# A minibinder for ribosomal RNA small subunit methyltransferase E

The starting design is a 71-residue minibinder modelled against ribosomal RNA small subunit methyltransferase E from the Parcubacteria group. All structures and binding effects here are computational predictions, with no experimental measurements behind them.

Target sequence: MENEKIVHQLSRVLKIKKGEKIVFFNESGFDFIIRVDKLLGRFVSGKIVEKIKNERDSDVEVHLYQSLIKKNKFEWVLEKGTELGVKFFHPMISERSIKTAFNMERARRIVKEATEQSGQDKFPEIYETIKITTALESARTGTSLLFDPGGEIPVPFQKNIGVIHVFIGPEGGFTERELAIAQKCGVRIFSLGSRILRAETAAIVCVARYLT

Starting binder: QEEILREFTDPDGYKLLAAIFENEDGNRVAGIIYVDPDGDKSYFEISDKVTLEEVVLFVKKPKSPDRIRKL

Folding the sequences together gives this model.
């Protein structure tokens, strides 16, 4: 339903007026600053006035394995995780998941819009839903962390972590069976303190510890 | 007419063209042509602080040319 024309993006979404500046960006490592000179019905004209360096992308590659949760909370995790620099979203089904599906096309739109709003050059990937056991077995490269209230108190974060895999459960948490499988796979289990956090809060706090 | 130096078409049908074209003053200039899926064109000519080579490098596969934010 929503029109994706550039004139609609500028006038309706960004509310740009004649003479104002926008940023055009891609994966080139730099952005263009453009002054909008005309907004005429169905088209735009302007001038590319400056090249600037883009330093907003994260150095750490985060894979967020998020158990499916209520739609609005899952979508919030996608939006805020993208703003923080998450590169890969791995929806998963765990034993206590209430939801078993989500709308992939809508999820990709949310991520695309959040990437654009935060000025990042690279769109995150959203993978097909997998079972937690498959996810735990496949996350063998880099550092793998699972958040659970019964876990260890967080250890100091190391610099130069290239790839990190973060596992977040549904509101009902992970089962003892899942925790045992995680330990067997070499996944570290830790808590975010003494407070009980909602699933979406835990996801964002955990990701923020490695991306900010 | 328009001289297309590099073209990218994204999966949604938008096109980003690094091009040389005639501006409203009748001068041949370099810049970006943004083409909506239904063919409507928007034109962004370079200033003296931006080179044609930089415009060509900017036009890349597979990232969306509609990645725009407010300054």
């Amino acid at each position: 339903m929503e029109n994706e024309k550039i004139v609609h993006q500028l006038s309706r979404v960004l509310k740009i007026k004649k003479g104002e500046k926008i940023v055009f960006f891609n994966e080139s490592g730099f952005d263009f600053i453009i002054r909008v000179d005309k907004l005429l019905g169905r088209f735009v004209s302007g001038k590319i006035v400056e090249k600037i360096k883009n330093e907003r992308d994260s150095d750490v590659e985060v894979h967020l394995y998020q158990s499916l949760i209520k739609k609005n909370k899952f979508e919030w995790v996608l939006e805020k995780g993208t703003e923080l620099g998450v590169k890969f979203f791995h929806p998963m089904i765990s034993e206590r998941s209430i939801k078993t599906a989500f709308n992939m096309e809508r999820a990709r739109r949310i991520v695309k819009e959040a990437t654009e709003q935060s000025g990042q050059d690279k769109f995150p990937e959203i993978y097909e839903t997998i079972k937690i056991t498959t996810a735990l077995e496949s996350a063998r490269t880099g550092t793998s962390l699972l958040f659970d209230p019964g876990g260890e108190i967080p250890v100091p974060f190391q610099k130069n972590i290239g790839v990190i895999h973060v596992f977040i459960g549904p509101e009902g948490g992970f089962t003892e069976r899942e925790l045992a499988i995680a330990q067997k796979c070499g996944v570290r289990i830790f808590s975010l303190g003494s407070r009980i956090l909602r699933a979406e809060t835990a996801a964002i706090v955990c990701v923020a510890r490695y991306l900010t | 007419q328009e001289e297309i130096l590099r073209e990218f078409t994204d999966p949604d049908g938008y096109k980003l063209l690094a091009a040389i074209f005639e501006n409203e003053d009748g001068n041949r200039v370099a810049g970006i042509i943004y083409v909506d899926p239904d063919g409507d064109k928007s034109y962004f000519e370079i200033s003296d602080k931006v080179t044609l080579e930089e415009v060509v490098l900017f036009v890349k596969k597979p990232k969306s040319p509609d990645r725009i934010r407010k300054l």

Two binder strands pair with the target backbone: strand 4 along target residues 44–48, and strand 5 along target Val23 and Phe25. Binder Phe44, Val50, Phe58 and Ile68 cover a hydrophobic surface that includes target Ile6, Phe24, Phe32 and Ile48. At one edge, binder Asp38 and Asp40 form salt bridges with target Lys5 and Arg42.

Each step mutates the reference, meaning the best binder so far, and is compared with it.

## Step 1: Asp24, Gln44 and Val54

With aspartate in place of Glu24, glutamine in place of Phe44 and valine in place of Glu54, predicted affinity falls sharply. No reliable pose emerges. In the reference, the two glutamates form salt bridges with target Lys38 and Lys51, while Phe44, on strand 4, lies against target Ile6, Ile34 and Ile48. Both charge pairing and hydrophobic cover may suffer, and this step cannot separate them.

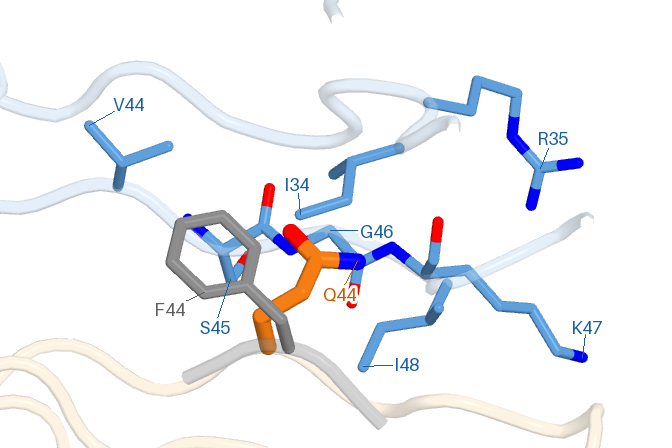
Glutamine (orange) in place of Phe44 (gray), laid onto the earlier pose, with target residues including Ile34, Val44 and Ile48 in blue. In every panel, a dashed line is a polar contact in that particular model; the description keeps to bonds found in a majority of the models.

## Step 2: Ala47, Ser48 and Lys69

Alanine in place of Ser47, serine in place of Asp48 and lysine in place of Arg69 come out ahead in the prediction. In the loop after strand 4, Ala47 keeps the backbone pairing with target Ile48 and the contact with target Lys47. It gives up serine's side-chain hydrogen bonds, but binder Ser48 now bonds to the target Val49 backbone, where aspartate had no lasting contact. On strand 5, Lys69 rests on target Val23 and Phe25 as arginine did. The gain belongs to the set, and all three are carried forward in the new reference.

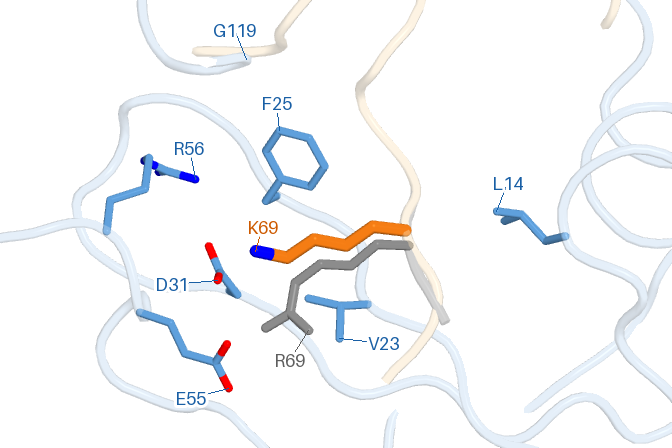
Lysine in place of Arg69, near target Val23, Phe25 and Arg56.

## Step 3: Asp49, Met67 and Leu69

This step puts aspartate in place of Lys49, methionine in place of Arg67 and leucine in place of Lys69, and computed binding drops a long way. Loop position 49 has little contact in either form. Met67 lies against target Phe25 and Glu116 but lacks arginine's backbone pairing with Phe25. Leu69 removes a like charge near target Arg56, yet loses side-chain contact with target Val23. A looser strand 5 could explain the result, though binder Asp36, Asp40 and Phe44 also lose contacts.

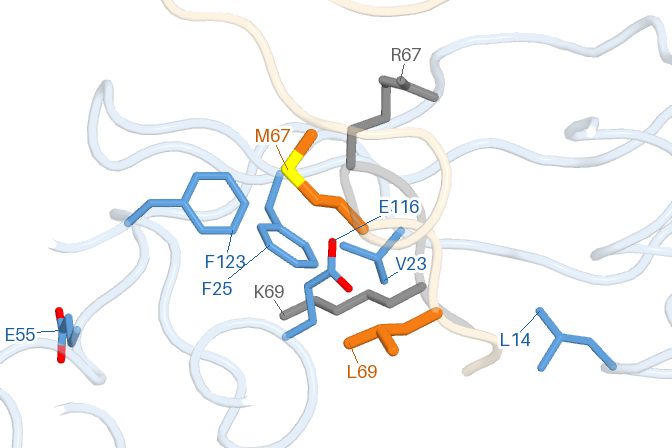
Leucine in place of Lys69 and methionine in place of Arg67, beside target Val23, Phe25 and Glu116.

## Step 4: Trp40, Tyr58 and Trp66

The binder with tryptophan in place of Asp40, tyrosine in place of Phe58 and tryptophan in place of Asp66 finishes far behind in the prediction. Trp40 leans on target Arg42 and Phe43, at the price of salt bridges to target Lys5 and Arg42. On the helix, Tyr58 keeps most of phenylalanine's packing and adds hydrogen bonds to the backbone of target Phe24 and Phe25. Trp66, in a loop, only grazes the target. Lost charge pairing is a plausible cause, although no mutation is isolated.

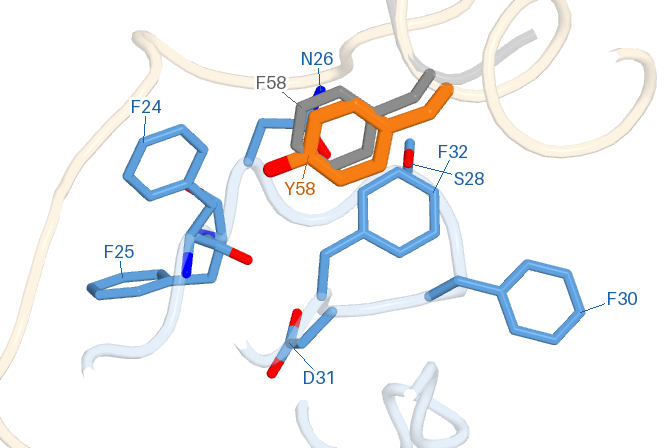
Tyrosine in place of Phe58, among target Phe24, Phe25, Phe30 and Phe32.

## Step 5: Glu65

Glutamate in place of Pro65 makes predicted affinity fall. Neither residue holds a lasting contact with the target, so the contacts offer no explanation. Proline may help by stiffening the loop before strand 5.

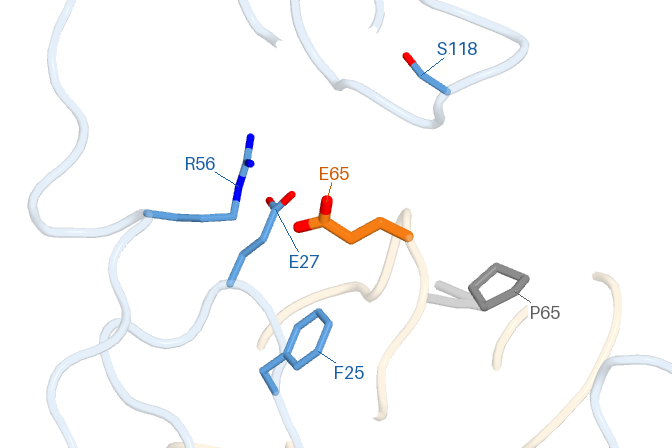
Glutamate in place of Pro65, with the old binder laid onto the new pose near target Phe25, Glu27 and Arg56.

## Step 6: His14, Gln36 and Leu67

Computed binding goes down steeply with histidine in place of Tyr14, glutamine in place of Asp36 and leucine in place of Arg67. The variant has no dependable pose. In the reference, Tyr14 makes no persistent contact, Arg67 pairs with the target Phe25 backbone, and Asp36, on strand 3, engages target Lys5 and the Ile6 backbone. Neutral glutamine cannot form the salt bridge to that lysine, which may be part of the cost.

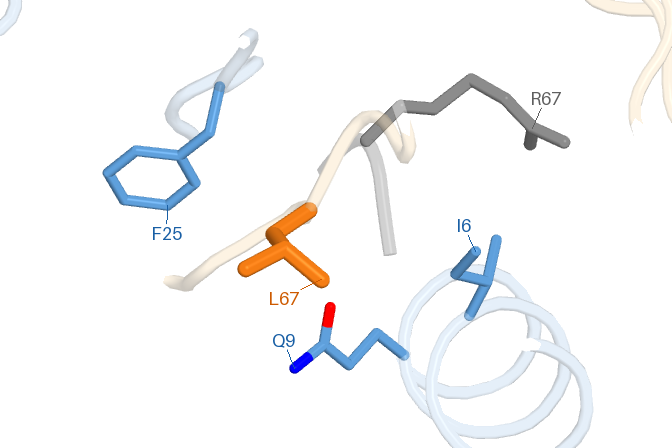
Leucine in place of Arg67, with target Ile6, Gln9 and Phe25.

## Step 7: Pro47, Asn48 and Asn58

Proline in place of Ala47, asparagine in place of Ser48 and asparagine in place of Phe58 leave the design far behind in the prediction. Its placement on the target becomes uncertain. Proline lacks a backbone NH and could disturb pairing with target Ile48, next to Ser48's bond to target Val49. Small, polar asparagine is also an unlikely substitute for Phe58 among the target's aromatic rings. Any of the three could contribute.

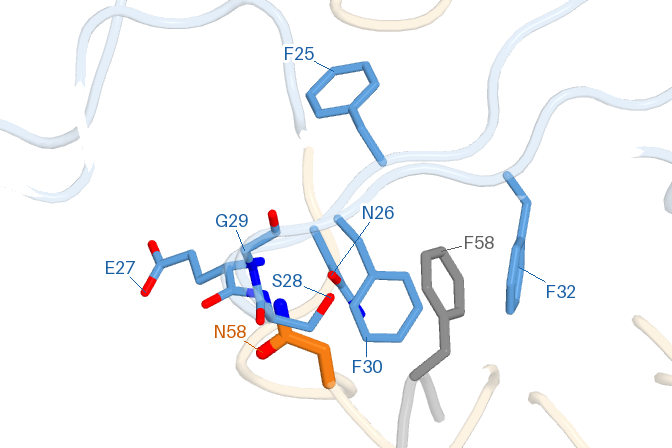
Asparagine in place of Phe58, laid onto the earlier pose beside target Phe25, Phe30 and Phe32.

## Step 8: Ser37

With serine in place of Pro37, computed binding goes down. Both residues only brush the target near its Glu4. Although a few contacts appear elsewhere, binder Asp36 and Asp40 lose their salt bridges to target Lys5, and Asp36 releases the target Ile6 backbone. Proline probably holds this acidic loop in shape.

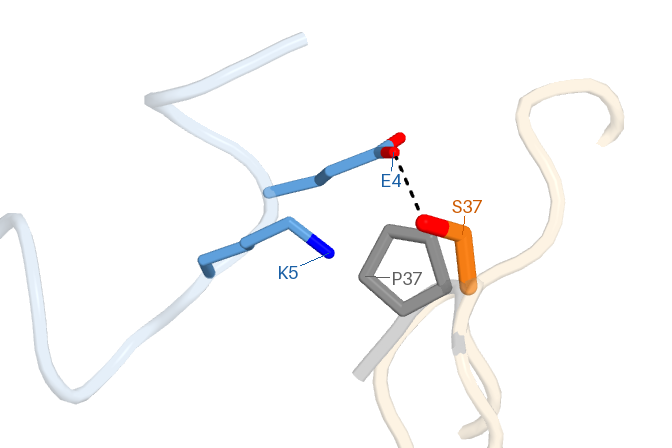
Serine in place of Pro37, next to target Glu4 and Lys5.

## Step 9: Asn69

Predicted affinity falls a long way with asparagine in place of Lys69. Backbone pairing with target Val23 and contact with target Phe25 survive, but side-chain packing on Val23 disappears, as it does with leucine. The long chains of lysine and arginine seem to suit this spot despite the nearby positive charge of target Arg56.

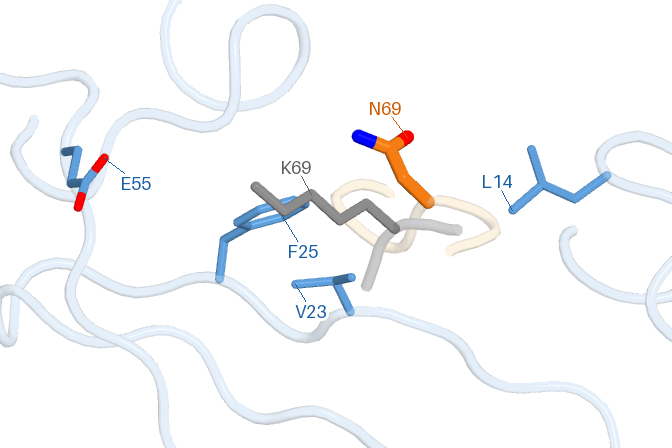
Asparagine in place of Lys69, beside target Val23, Phe25 and Glu55.

## Step 10: Asn62

With asparagine in place of Pro62, predicted affinity rises. Proline, in the loop after the helix, hardly reaches target Asn26, whereas asparagine hydrogen-bonds to it. Binder Lys61 also settles against target Ser28. An amide likely suits this polar target loop because it can both donate and accept hydrogen bonds. Asn62 joins the reference.

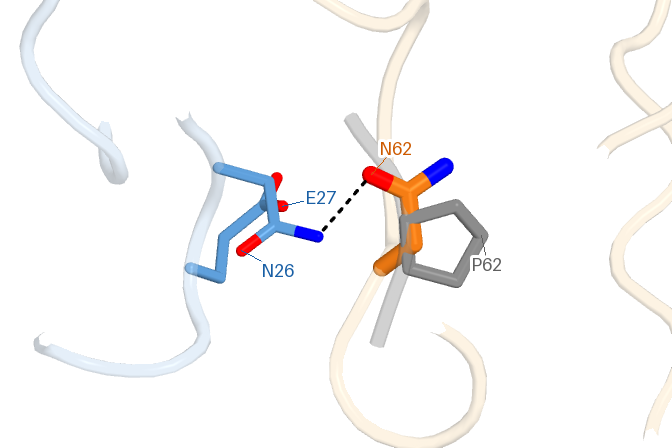
Asparagine in place of Pro62, near target Asn26 and Glu27.

## Step 11: Pro58

Proline in place of Phe58 sends computed binding sharply down. No trustworthy pose is found. In the reference, Phe58 packs against target Phe24, Phe25, Phe30 and Phe32, and its backbone bonds to target Asn26. Proline presumably leaves that aromatic cluster unfilled and may also distort the helix.

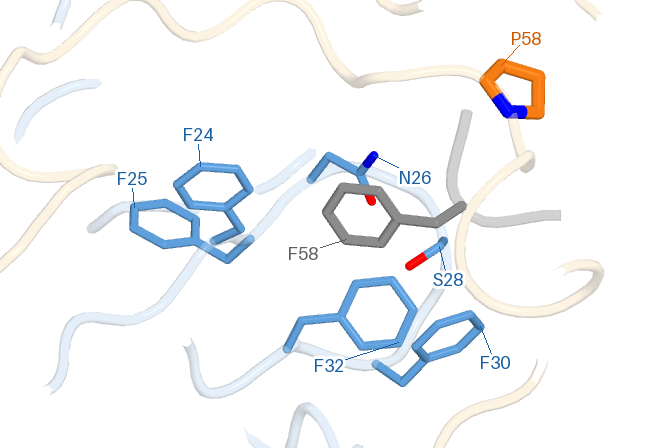
Proline in place of Phe58, laid onto the earlier pose among target Phe24, Phe25, Phe30 and Phe32.

## Step 12: Gln44

On its own, glutamine in place of Phe44 comes out far behind in the prediction. As in step 1, the pose is unresolved, so this mutation is enough to produce that kind of loss. The reference's ring sits among target Ile6, Phe24, Ile34, Val44 and Ile48, where a polar amide would probably find few partners.

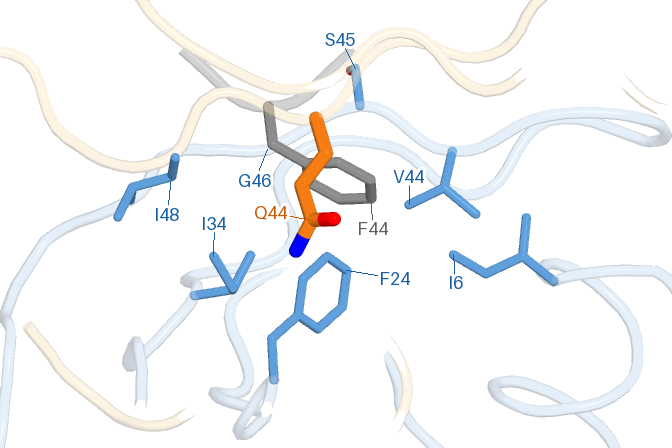
Glutamine in place of Phe44, laid onto the earlier pose with target Ile6, Phe24, Ile34 and Ile48.

## Step 13: Ser43, Gly50 and Gln70

Serine in place of Tyr43, glycine in place of Val50 and glutamine in place of Lys70 bring a large fall in predicted affinity. The model cannot place this variant with confidence. In the reference, Tyr43 pairs with the backbone of target Val44 and Gly46, Val50 covers target Phe32 and Ile48, and Lys70 touches target Ile16. Glycine removes that cover and serine may weaken strand 4, but their shares are unknown.

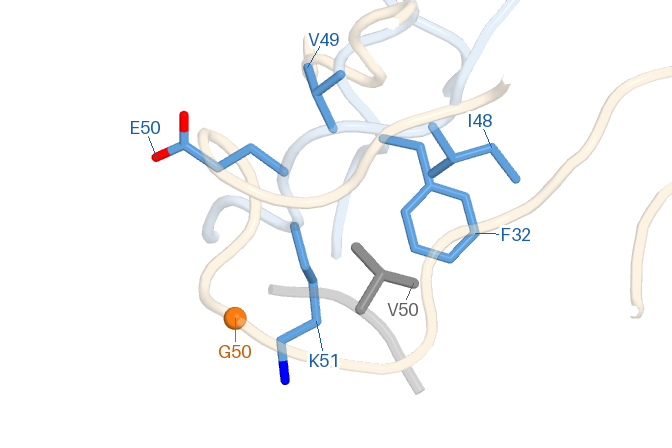
Glycine in place of Val50, laid onto the earlier pose by target Phe32, Ile48 and Lys51.

## Step 14: Glu68

Computed binding goes down heavily with glutamate in place of Ile68. Isoleucine, on strand 5, nestles against target Ile6, Ile22 and Phe24, while glutamate keeps only a glancing contact with Ile6. The binder shifts, and its Tyr34 and Asp36 lose contacts with target Ile6 and Lys5, respectively. This nonpolar patch apparently resists burying a charge.

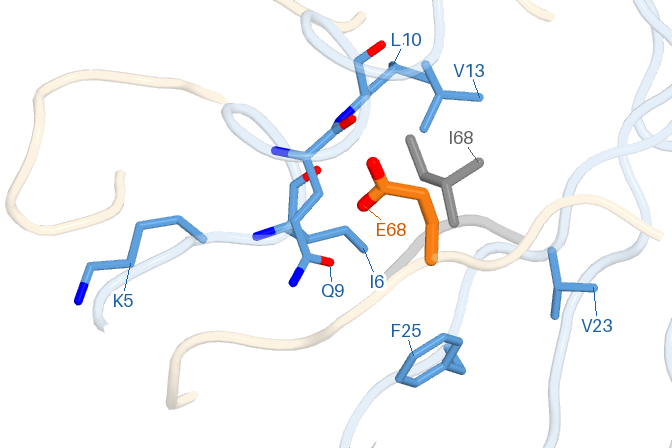
Glutamate in place of Ile68, near target Ile6, Gln9 and Leu10.

## Step 15: Thr42, Glu49 and Val62

With threonine in place of Ser42, glutamate in place of Lys49 and valine in place of Asn62, the design lands far behind in the prediction. Thr42 still touches target Val44 but loses serine's hydrogen bond to its backbone, and binder Tyr43 stops pairing with it too. Glu49 gives up only faint contacts. Val62 touches target Asn26 but has no polar group to bond with it. The lost hydrogen bonds may jointly account for the drop.

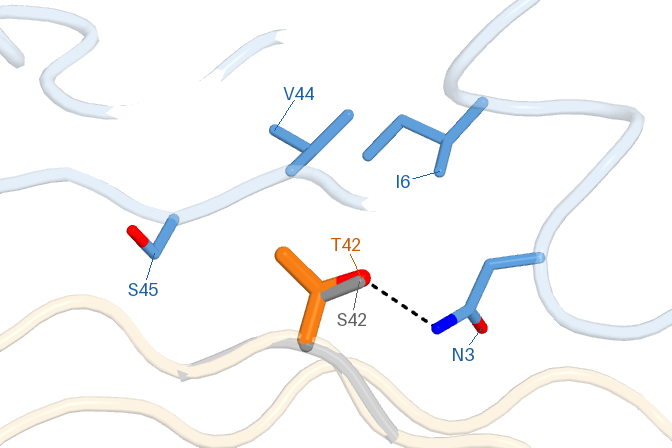
Threonine in place of Ser42, with the old binder laid onto the new pose beside target Ile6, Val44 and Ser45.

## Step 16: Ser47

Serine in place of Ala47 restores the starting residue, and predicted affinity falls. Serine keeps the backbone pairing with target Ile48 and adds a hydrogen bond there, but no longer rests on target Lys47. Binder Val50 also loses contact with target Lys51. This suggests that alanine contributes to the gain in step 2, and that an extra hydrogen bond need not pay off.

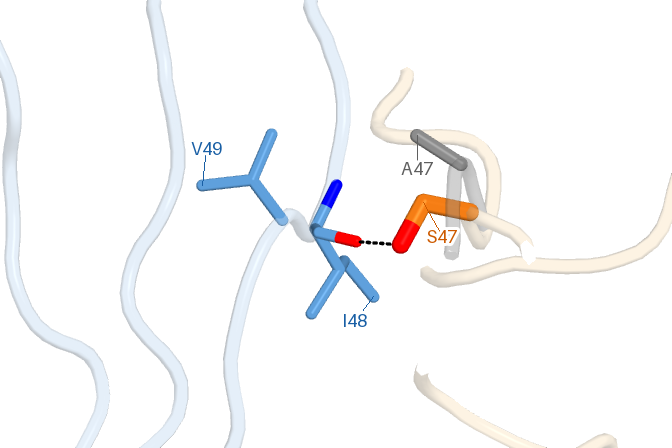
Serine in place of Ala47, with the old binder laid onto the new pose by target Ile48 and Val49.

## Step 17: Leu12, Leu49 and Phe50

Leucine in place of Asp12, leucine in place of Lys49 and phenylalanine in place of Val50 take computed binding far down. No convincing pose results. Of these loop residues in the reference, Asp12 and Lys49 have little or no target contact, while Val50 fits against target Phe32, Ile48, Glu50 and Lys51. A ring may crowd that space, though the leucines could also matter.

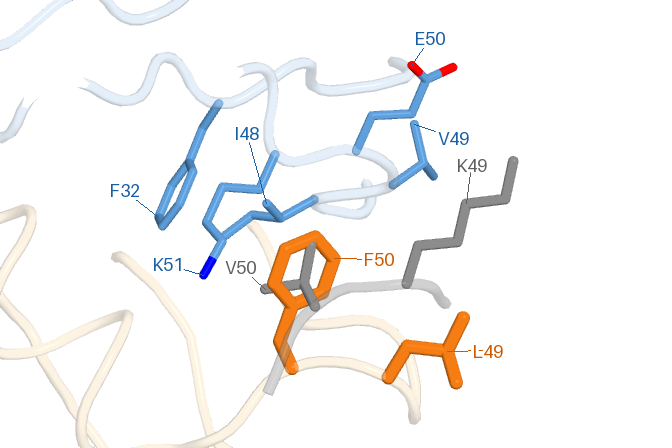
Phenylalanine in place of Val50 and leucine in place of Lys49, near target Phe32, Ile48 and Val49.

## The resulting design

The best design overall is the reference from step 10, carrying Ala47, Ser48, Asn62 and Lys69. It comes out far ahead of the starting design in the prediction, and its interface is modelled with confidence.

Final binder: QEEILREFTDPDGYKLLAAIFENEDGNRVAGIIYVDPDGDKSYFEIASKVTLEEVVLFVKKNKSPDRIKKL

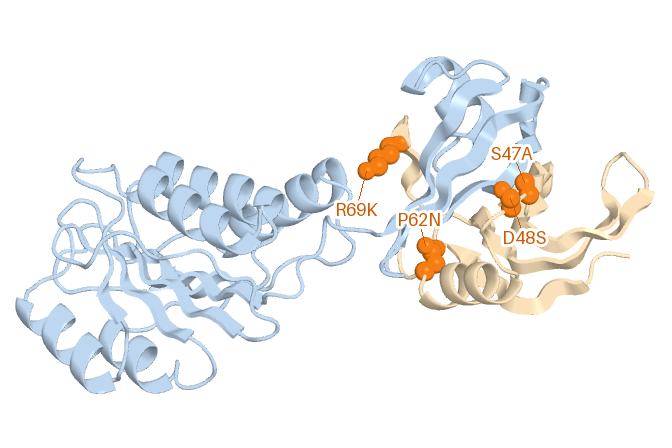
The final complex, with the target in pale blue, the binder in pale orange and side chains that differ from the start as orange spheres.

## What this target wants

The predictions favor a binder that pairs with both exposed target strands and covers the hydrophobic surface between them. Single mutations point to binder Phe44, Phe58 and Ile68 as anchors, where bulky nonpolar side chains suit. Compact Val50 also appears to fit, though it is only changed alongside other positions.

Around this core, the predictions favor alanine at binder position 47, a long side chain such as lysine at 69 to cover target Val23, and asparagine at 62 to bond with target Asn26. Binder Asp36, Asp38 and Asp40 complement target Lys5 and Arg42, and binder Ser42 and Ser48 bond to the target backbone, although none is tested alone.

The changes to avoid, by these predictions, are polar or charged residues at binder positions 44 and 68, proline at 58 and a short side chain at 69. Binder Pro37 and Pro65 are also best kept, despite having little or no contact with the target.